# Side-chain replacements in an antibody Fv designed against HlyU

A helical glutamine, surrounded by heavy-chain loops in the starting model, was the most distinctive residue of the site studied on the transcriptional activator HlyU from Alphaproteobacteria. All structures and outcomes described here were computed rather than measured, and remain plausible but unverified predictions.

Target sequence, possibly a single domain: MAGFFSNLFGGGNKDGRPAPAETVEYNGYHITPEPLADGGQFRIAALIECDVGGERKSHQLIRADVLSDYDAAVEASLSKARQAIDQQGTALFD

Starting Fv: VH: QVQLVQSGAEVKKPGASVKVSCKASGYTFTSYTIHWVRQAPGQGLEWMGYINPNGGETKYNEKFKGKATMTSDTSASTAYMELSSLRSDDTAVYYCARAELYDYYLDYWGQGTTVTVSS VL: DIVMTQSPSTLSASVGDRVTITCKASQSIVNLLAWYQQKPGKAPKLLISDASRLQSGVPSRFSGSGSGTEFTLTISSLQPDDFATYFCQQDFELPPTFGQGTKLEIK

The predicted pose of the binder on its target:
């Protein structure tokens, strides 16, 4: 996985693979948007991580919604991840 | 049937407080957030904040911090909003409304509670 | 805060008309927009979420479209029950904000 995504940035490879989405910090959480390819569309998804009690915890947010535009799916994934953090805090990791 | 039933109309003097209740039925109370929305006479809608009954997490519109306090009682499936230090411009209809987790779309609304603040 | 601007403020129409109400966001909200209907003395009712997803029990003559900063609510054949005030609301970030409303009146 990591080698595959590093190749997206390192060469003159223009095969249309999406650039990796940038991890953003929100209220002490780290959000990595991960829209999932789904029949020519992108499913809203993100990885949410946070240090809790000295341990890195993670939660995979996956929604049923899809969007046809990858950049839009990234933005919606970020929006929904922030909403999940706002509503549940560290309970996301239970 | 999802239903949100609010407490009745209130008439208050400036400086008083009021606590509006919102009793939920027909769904799992702790699986949805409860939002409060204000509508002043002849005006549009203004989001005030929410409470997540699962754990009690709250978020307030900055405009209403210090004015509104949102709480819930999961054993009674009831959300509350208390408005403090009432002024005449707090006169409005106050709605509670429900949203799915990770959404701010308000799919079911209470009937509204009219709070009138007059000297 | 994201400002939601509706147009027109008031719209006069007849039963059977096709009507369109527009909502503009001050920044991109992707597709994270809802439409509500409010009749006098009543709470708002959610019609559409995610710009185009019709809520259960809402008549199919209602539809929504748009993305980014511009959105429309369309009623394909206006019925007597549709005369109301309509609000858009963004679901992109806190605080969620509403448009100022569009009053749909009988001509």
């Amino acid at each position: 996985m990591a080698g595959f995504f590093s190749n997206l940035f390192g060469g003159g490879n223009k095969d249309g693979r999406p650039a990796p989405a940038e991890t953003v910090e929100y209220n002490g959480y780290h959000i990595t948007p991960e829209p999932l390819a789904d029949g020519g569309q992108f499913r809203i998804a993100a990885l949410i991580e946070c240090d809790v009690g000295g341990e890195r915890k993670s939660h995979q947010l996956i929604r049923a919604d899809v969007l046809s535009d990858y950049d839009a799916a990234v933005e919606a994934s970020l929006s929904k991840a922030r909403q999940a953090i706002d509503q549940q805090g560290t309970a996301l990791f239970d | 049937q999802v239903q949100l039933v609010q407490s009745g109309a209130e008439v208050k003097k400036p400086g008083a407080s009021v606590k509006v209740s919102c009793k939920a039925s027909g769904y799992t109370f702790t699986s949805y957030t409860i939002h409060w929305v204000r509508q002043a006479p002849g005006q549009g809608l203004e989001w005030m904040g929410y409470i997540n009954p699962n754990g009690g997490e709250t978020k307030y519109n900055e405009k209403f911090k210090g004015k509104a306090t949102m709480t819930s009682d999961t054993s009674a499936s009831t959300a509350y909003m208390e408005l403090s230090s009432l002024r005449s411009d707090d006169t409005a209809v106050y709605y509670c409304a429900r949203a799915e987790l990770y959404d701010y779309y308000l799919d079911y609304w209470g009937q509204g509670t009219t709070v009138t603040v007059s000297s | 805060d994201i400002v939601m601007t509706q147009s027109p403020s008031t719209l006069s129409a007849s039963v059977g008309d096709r009507v369109t109400i527009t909502c503009k966001a001050s920044q991109s909200i992707v597709n994270l927009l809802a439409w509500y209907q409010q009749k006098p003395g009543k709470a708002p009712k959610l019609l559409i979420s995610d710009a185009s997803r019709l809520q259960s029990g809402v008549p199919s003559r209602f539809s929504g479209s748009g993305s980014g900063t511009e959105f429309t609510l369309t009623i394909s054949s206006l019925q007597p029950d549709d005369f109301a005030t309509y609000f858009c609301q963004q679901d992109f970030e806190l605080p969620p904000t509403f448009g100022q409303g569009t009053k749909l009146e009988i001509k």

Binder residues carry the prefix H: (heavy chain) or L: (light chain), whereas target residues, such as that glutamine, Gln87, carry none. Numbering is sequential along each chain. Each mutant was made from, and compared with, the best design at that point, termed the current lead.

## 1. L:Leu32Glu

Introduced into the starting design, L:Leu32Glu produced a large loss in predicted binding. The CDR-L1 leucine had only grazed Ala76, Ser79 and Lys80, and the mutant could not be placed reliably on the target. Glutamate might have paired with Lys80, but any such benefit was apparently insufficient.

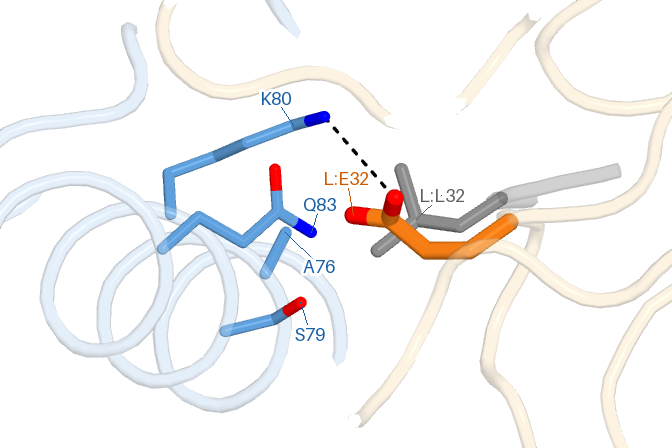
L:Leu32Glu, with the old side chain in gray, the new one in orange, and target residues Ala76, Ser79, Lys80 and Gln83 in blue. Dashes in these pictures mark polar contacts in a single prediction; the text goes by what most predictions agree on, which may be fewer bonds.

## 2. L:Leu32Ser

The next replacement was L:Leu32Ser. It was predicted to hurt binding severely, and again no dependable complex emerged. Since both a charged and a small polar residue failed, leucine's hydrophobic bulk probably mattered more than its light contacts suggested, perhaps by supporting the loop.

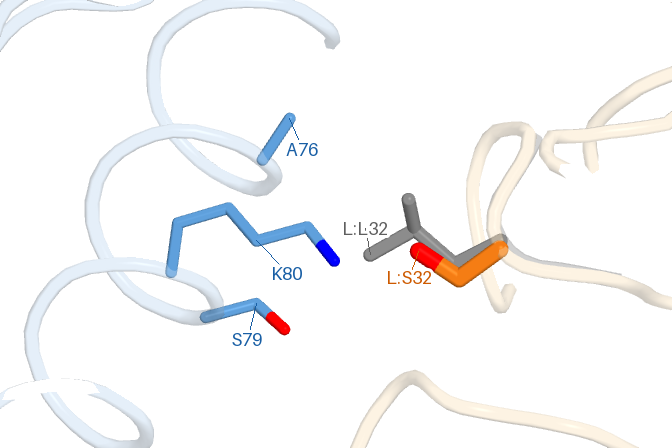
L:Leu32Ser beside target residues Ala76, Ser79 and Lys80.

## 3. L:Phe92Leu

Mutant L:Phe92Leu was predicted to be affinity-lowering. In CDR-L3, phenylalanine had rested against Ser79 and hydrogen-bonded to it through the backbone. The mutant's arrangement was uncertain, but hydrophobicity alone seemed a poor substitute for the flat ring.

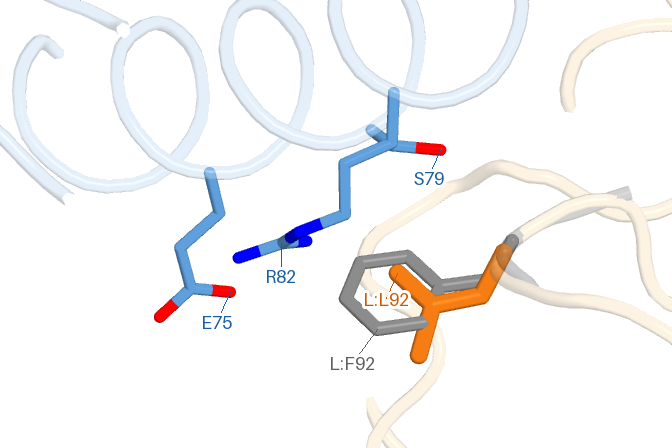
L:Phe92Leu with target residues Glu75, Ser79 and Arg82.

## 4. L:Val30Leu

Placed in the current lead, L:Val30Leu caused a large drop in computed binding. The CDR-L1 valine had lain against the helical residues Ala72 and Glu75. The longer leucine may have crowded this surface, although no trustworthy structure was obtained to show it.

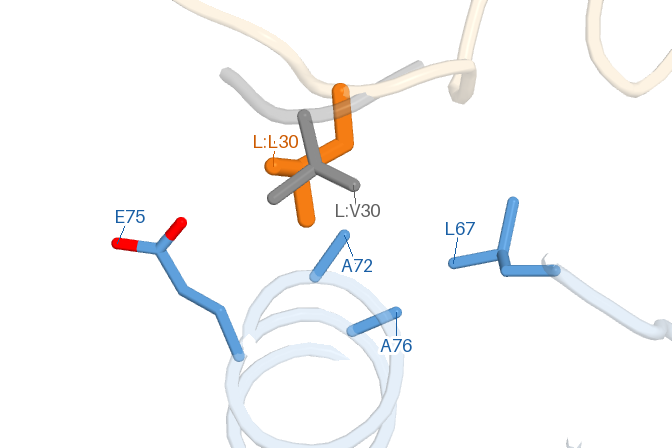
L:Val30Leu near target residues Leu67, Ala72, Glu75 and Ala76.

## 5. H:Tyr104Asn

In CDR-H3, the replacement was H:Tyr104Asn. It helped predicted binding and was carried forward. Tyrosine had packed against Gln83, whereas asparagine hydrogen-bonded to it, suggesting that a compact amide better suited this polar helix face.

Elsewhere, salt bridges formed from H:Lys59 to Asp86 and from L:Arg53 to Asp65, and the H:Asp103 backbone bonded to Gln87. H:Tyr102 lost its packing against Gln88, and H:Asp103 its salt bridge to Lys80, so the gain may also have reflected a wider adjustment.

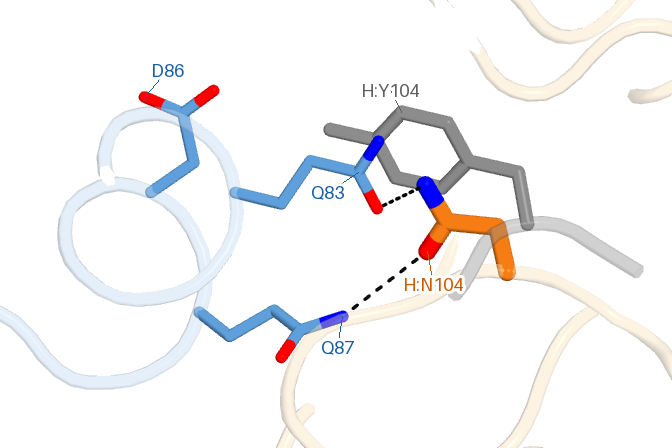
H:Tyr104Asn with target residues Gln83, Asp86 and Gln87.

## 6. L:Val30Ile

Mutant L:Val30Ile was computed to be strongly affinity-lowering. Valine contacted Ala72 in the current lead, and isoleucine additionally reached Glu75 and Ala76, but the salt bridge between L:Arg53 and Asp65 disappeared. The extra bulk may have displaced the light chain, making broader contact a poorer fit.

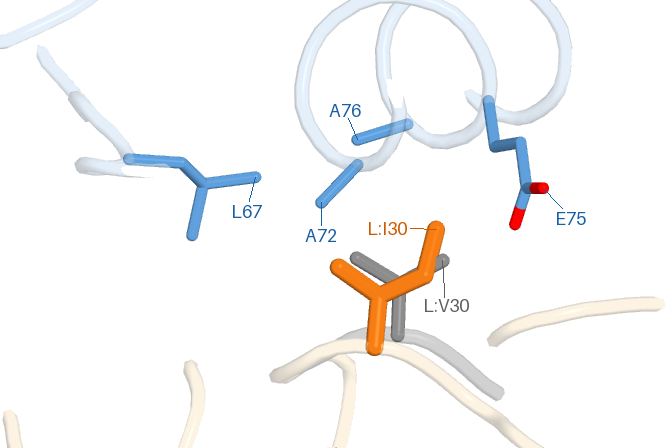
L:Val30Ile beside target residues Leu67, Ala72, Glu75 and Ala76.

## 7. H:Tyr102Phe

Introduced into the current lead, H:Tyr102Phe produced a steep loss in predicted binding. This CDR-H3 tyrosine had packed against Leu61, Arg63 and Ala84, with a backbone hydrogen bond to Gln87. The mutant's contacts could not be assigned with confidence, but because only the hydroxyl was removed, that group appeared important.

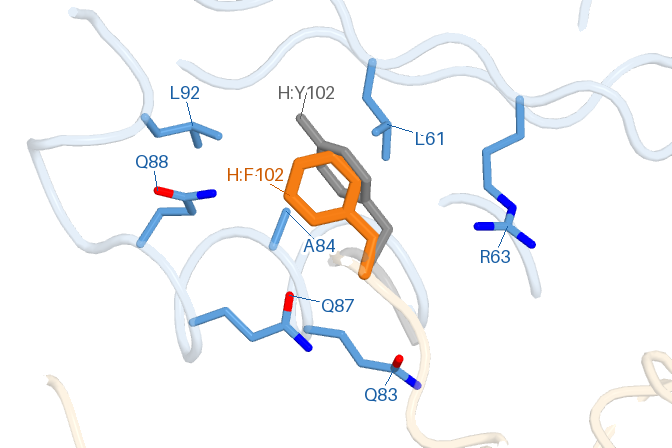
H:Tyr102Phe among target residues including Leu61, Arg63, Ala84, Gln87 and Gln88.

## 8. H:Tyr102Trp

At the same position came H:Tyr102Trp. It was predicted to weaken binding greatly and gave no reliable binding geometry. Tryptophan is aromatic and can donate a hydrogen bond, so the site probably required tyrosine's particular size and hydroxyl placement.

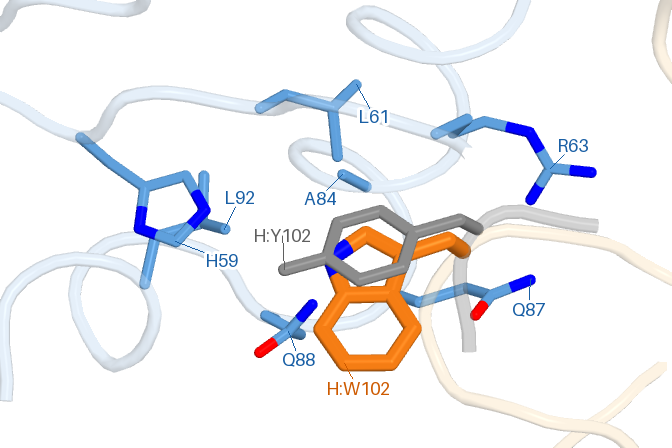
H:Tyr102Trp among target residues including His59, Leu61, Arg63, Ala84 and Gln87.

## 9. L:Asp91Tyr

Mutant L:Asp91Tyr was predicted to be affinity-enhancing and became the current lead, retaining H:Tyr104Asn. This CDR-L3 position kept its backbone hydrogen bond to Gln83 but gave up the side-chain one. H:Asp103 regained its salt bridge to Lys80 and L:Phe92 met Glu75, while hydrogen bonds from the H:Asp103 backbone to Gln87 and from H:Asn104 to Gln83 were lost. Tyrosine added no contact itself, so its benefit was probably indirect, perhaps through loop packing or less crowding of negative charge near Lys80.

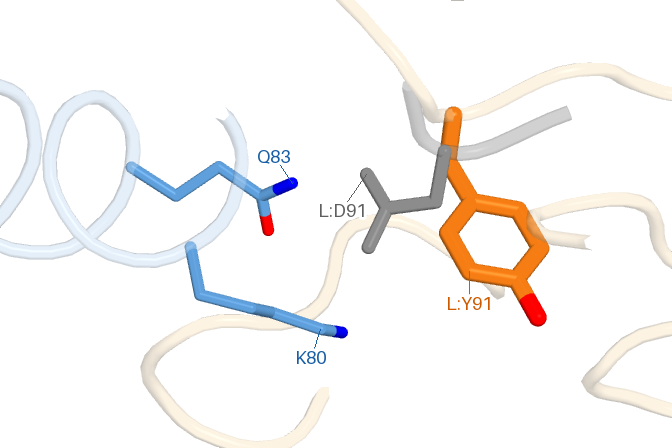
L:Asp91Tyr with target residues Lys80 and Gln83.

## 10. H:Glu57Ile

Added to the current lead, H:Glu57Ile produced a gain in predicted binding and was retained. The CDR-H2 glutamate had packed against Gln87, whereas isoleucine covered Gln88 as well. A nonpolar residue could plausibly lie along the glutamine methylenes without the cost of desolvating a charge.

H:Leu101 also came against Gln87, H:Tyr102 hydrogen-bonded to His59, and the H:Asp103 backbone switched from Gln83 to Gln87. In exchange, H:Tyr102 lost its hydrogen bond to Gln88 and its backbone bond to Lys80.

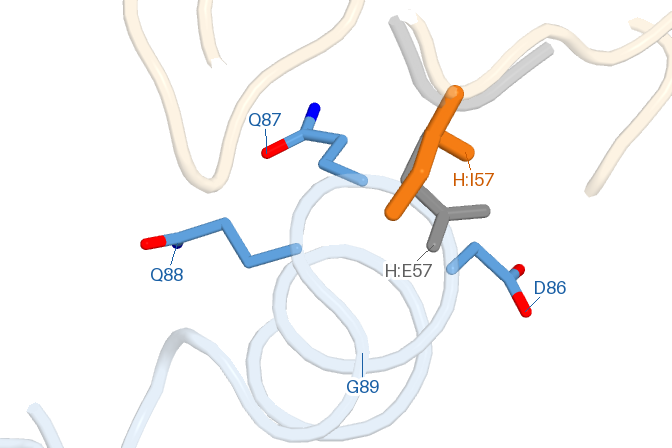
H:Glu57Ile beside target residues Asp86, Gln87, Gln88 and Gly89.

## 11. L:Tyr91Pro

The following mutant carried L:Tyr91Pro. It hurt modelled binding. The backbone hydrogen bond to Gln83 survived, so the contacts did not explain the loss; proline may have constrained the loop or removed support supplied by tyrosine.

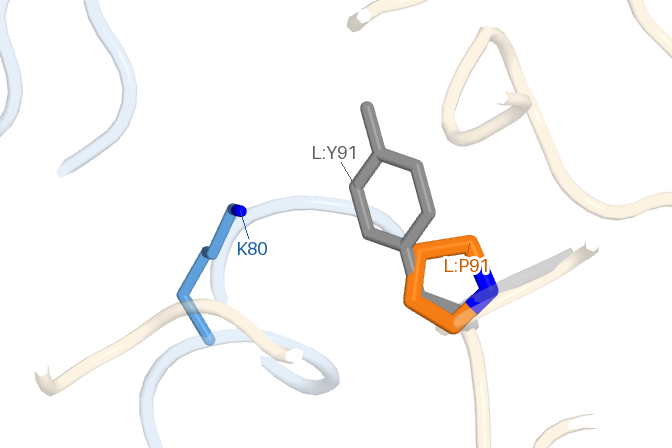
L:Tyr91Pro with target residue Lys80.

## 12. L:Phe92Tyr

Mutant L:Phe92Tyr was predicted to be roughly affinity-preserving and was not adopted. Tyrosine kept the packing and backbone bond at Ser79 and added a hydrogen bond to Glu75. The ring seemed to be what counted, with the new bond perhaps merely replacing one to water.

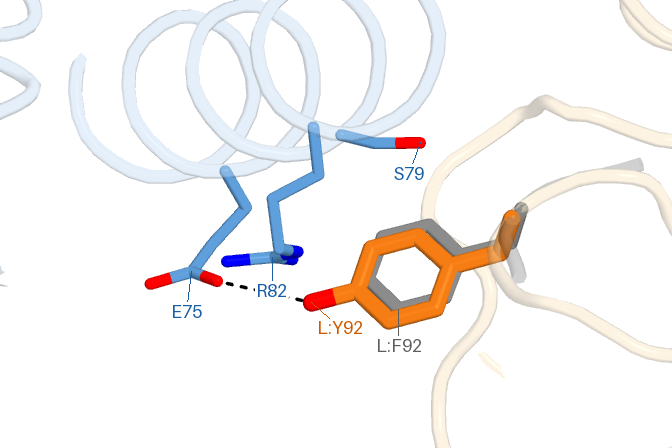
L:Phe92Tyr near target residues Glu75, Ser79 and Arg82.

## 13. L:Leu94Lys

Introduced into the current lead, L:Leu94Lys produced essentially no net change in computed binding, and leucine stayed. In CDR-L3, leucine only brushed Asp86, whereas lysine packed against it and formed a salt bridge. Desolvating and ordering the flexible lysine may have offset that attraction.

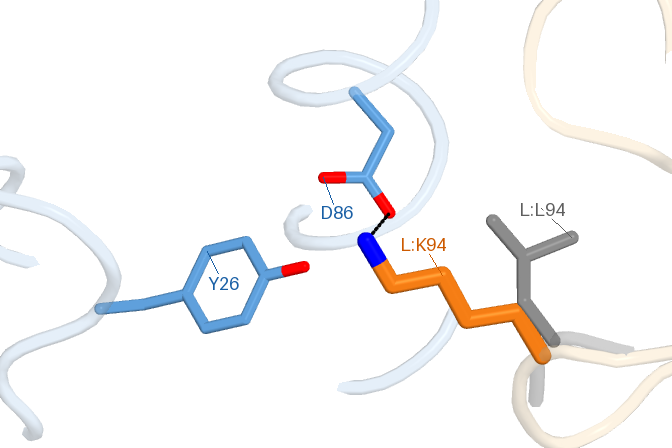
L:Leu94Lys with target residues Tyr26 and Asp86.

## 14. H:Ile57Gln

Next came H:Ile57Gln. It was predicted to weaken binding. Isoleucine's packing against Gln87 and Gln88 gave way to glancing contact with these residues and Asp86. Hydrogen bonds present in the current lead, from H:Tyr102 to His59 and from H:Asn104 to Gln83, were lost, although H:Lys59 gained a salt bridge to Asp86 and H:Asp103 a backbone bond to Gln83. With both glutamine and glutamate trailing isoleucine, nonpolar packing seemed to matter beyond simple removal of charge.

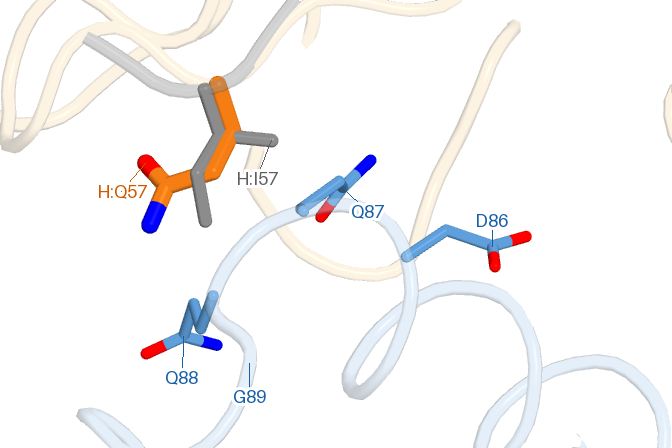
H:Ile57Gln beside target residues Asp86, Gln87, Gln88 and Gly89.

## 15. L:Val30Leu

Mutant L:Val30Leu, now made in the updated lead, was predicted to be strongly affinity-lowering. Leucine kept contact with Glu75 but exchanged Ala72 for Ala76. Backbone bonds formed from H:Tyr102 to Lys80 and from H:Asp103 to Gln83, while H:Tyr102 lost its bond to His59 and H:Asn104 its bond to Gln83. As with isoleucine, added bulk here appeared to disturb other parts of the interface.

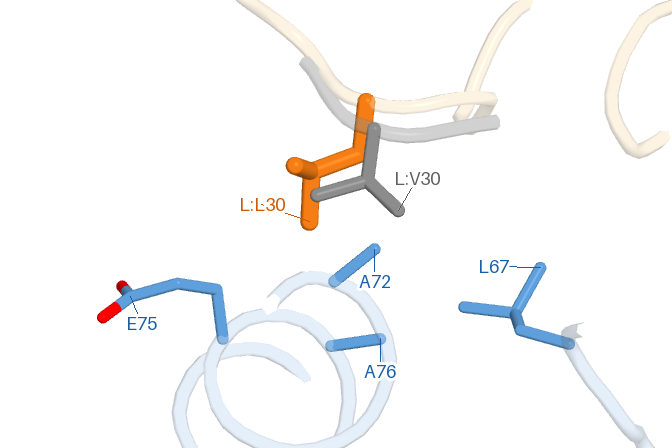
L:Val30Leu with target residues Leu67, Ala72, Glu75 and Ala76.

## 16. L:Phe92Gln

Placed in the current lead, L:Phe92Gln produced a loss in predicted binding. Glutamine kept the backbone bond to Ser79 but replaced ring packing with a side-chain hydrogen bond, and H:Asn104 lost its bond to Gln83. Together with the leucine and tyrosine mutants, this implied a preference for an aromatic face against the helix.

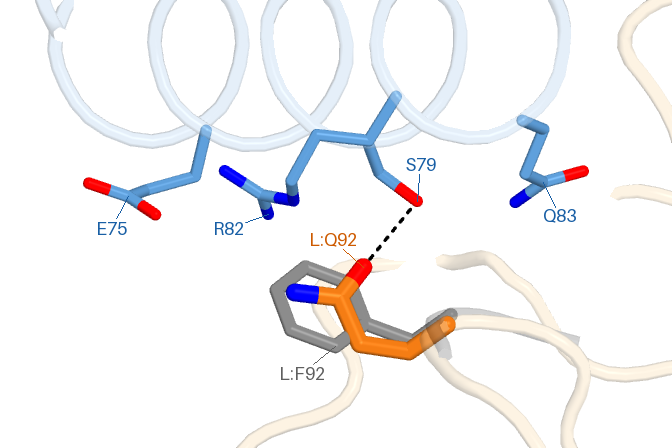
L:Phe92Gln near target residues Glu75, Ser79, Arg82 and Gln83.

## The resulting design and the preferences of the site

The best design was mutant 10, H:Glu57Ile/H:Tyr104Asn/L:Asp91Tyr. It was predicted to bind far better than the starting Fv, and its interface was modelled with confidence.

Final Fv: VH: QVQLVQSGAEVKKPGASVKVSCKASGYTFTSYTIHWVRQAPGQGLEWMGYINPNGGITKYNEKFKGKATMTSDTSASTAYMELSSLRSDDTAVYYCARAELYDNYLDYWGQGTTVTVSS VL: DIVMTQSPSTLSASVGDRVTITCKASQSIVNLLAWYQQKPGKAPKLLISDASRLQSGVPSRFSGSGSGTEFTLTISSLQPDDFATYFCQQYFELPPTFGQGTKLEIK

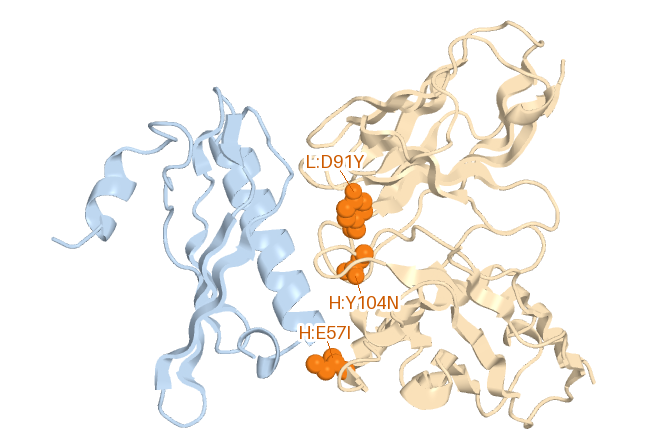
The whole final complex, with the target in pale blue, the binder in pale orange, and the side chains of H:Glu57Ile/H:Tyr104Asn/L:Asp91Tyr as orange spheres.

The predictions favored a binder that enclosed Gln87 with its heavy-chain loops, using packing from H:Thr33, H:Tyr50 and H:Leu101 and hydrogen bonds from H:Tyr50 and H:Asn52 to the target backbone. They preferred a nonpolar isoleucine at H:57, over Gln87 and Gln88, and a small amide at H:104, bonded to Gln83 and Gln87. Tyrosine specifically suited H:102, against His59, Leu61, Arg63 and Ala84, while the unvaried H:Asp103 paired with Arg63 and Lys80.

In the light chain, the predictions favored compact valine at L:30, hydrophobic leucine at L:32, tyrosine over aspartate or proline at L:91, and an aromatic ring at L:92. An added hydrogen bond to Glu75 or salt bridge from L:94 to Asp86 brought no clear predicted benefit. The changes to avoid were extra bulk at L:30, polar residues at L:32 or H:57, loss of the ring at L:92, and phenylalanine or tryptophan in place of H:Tyr102.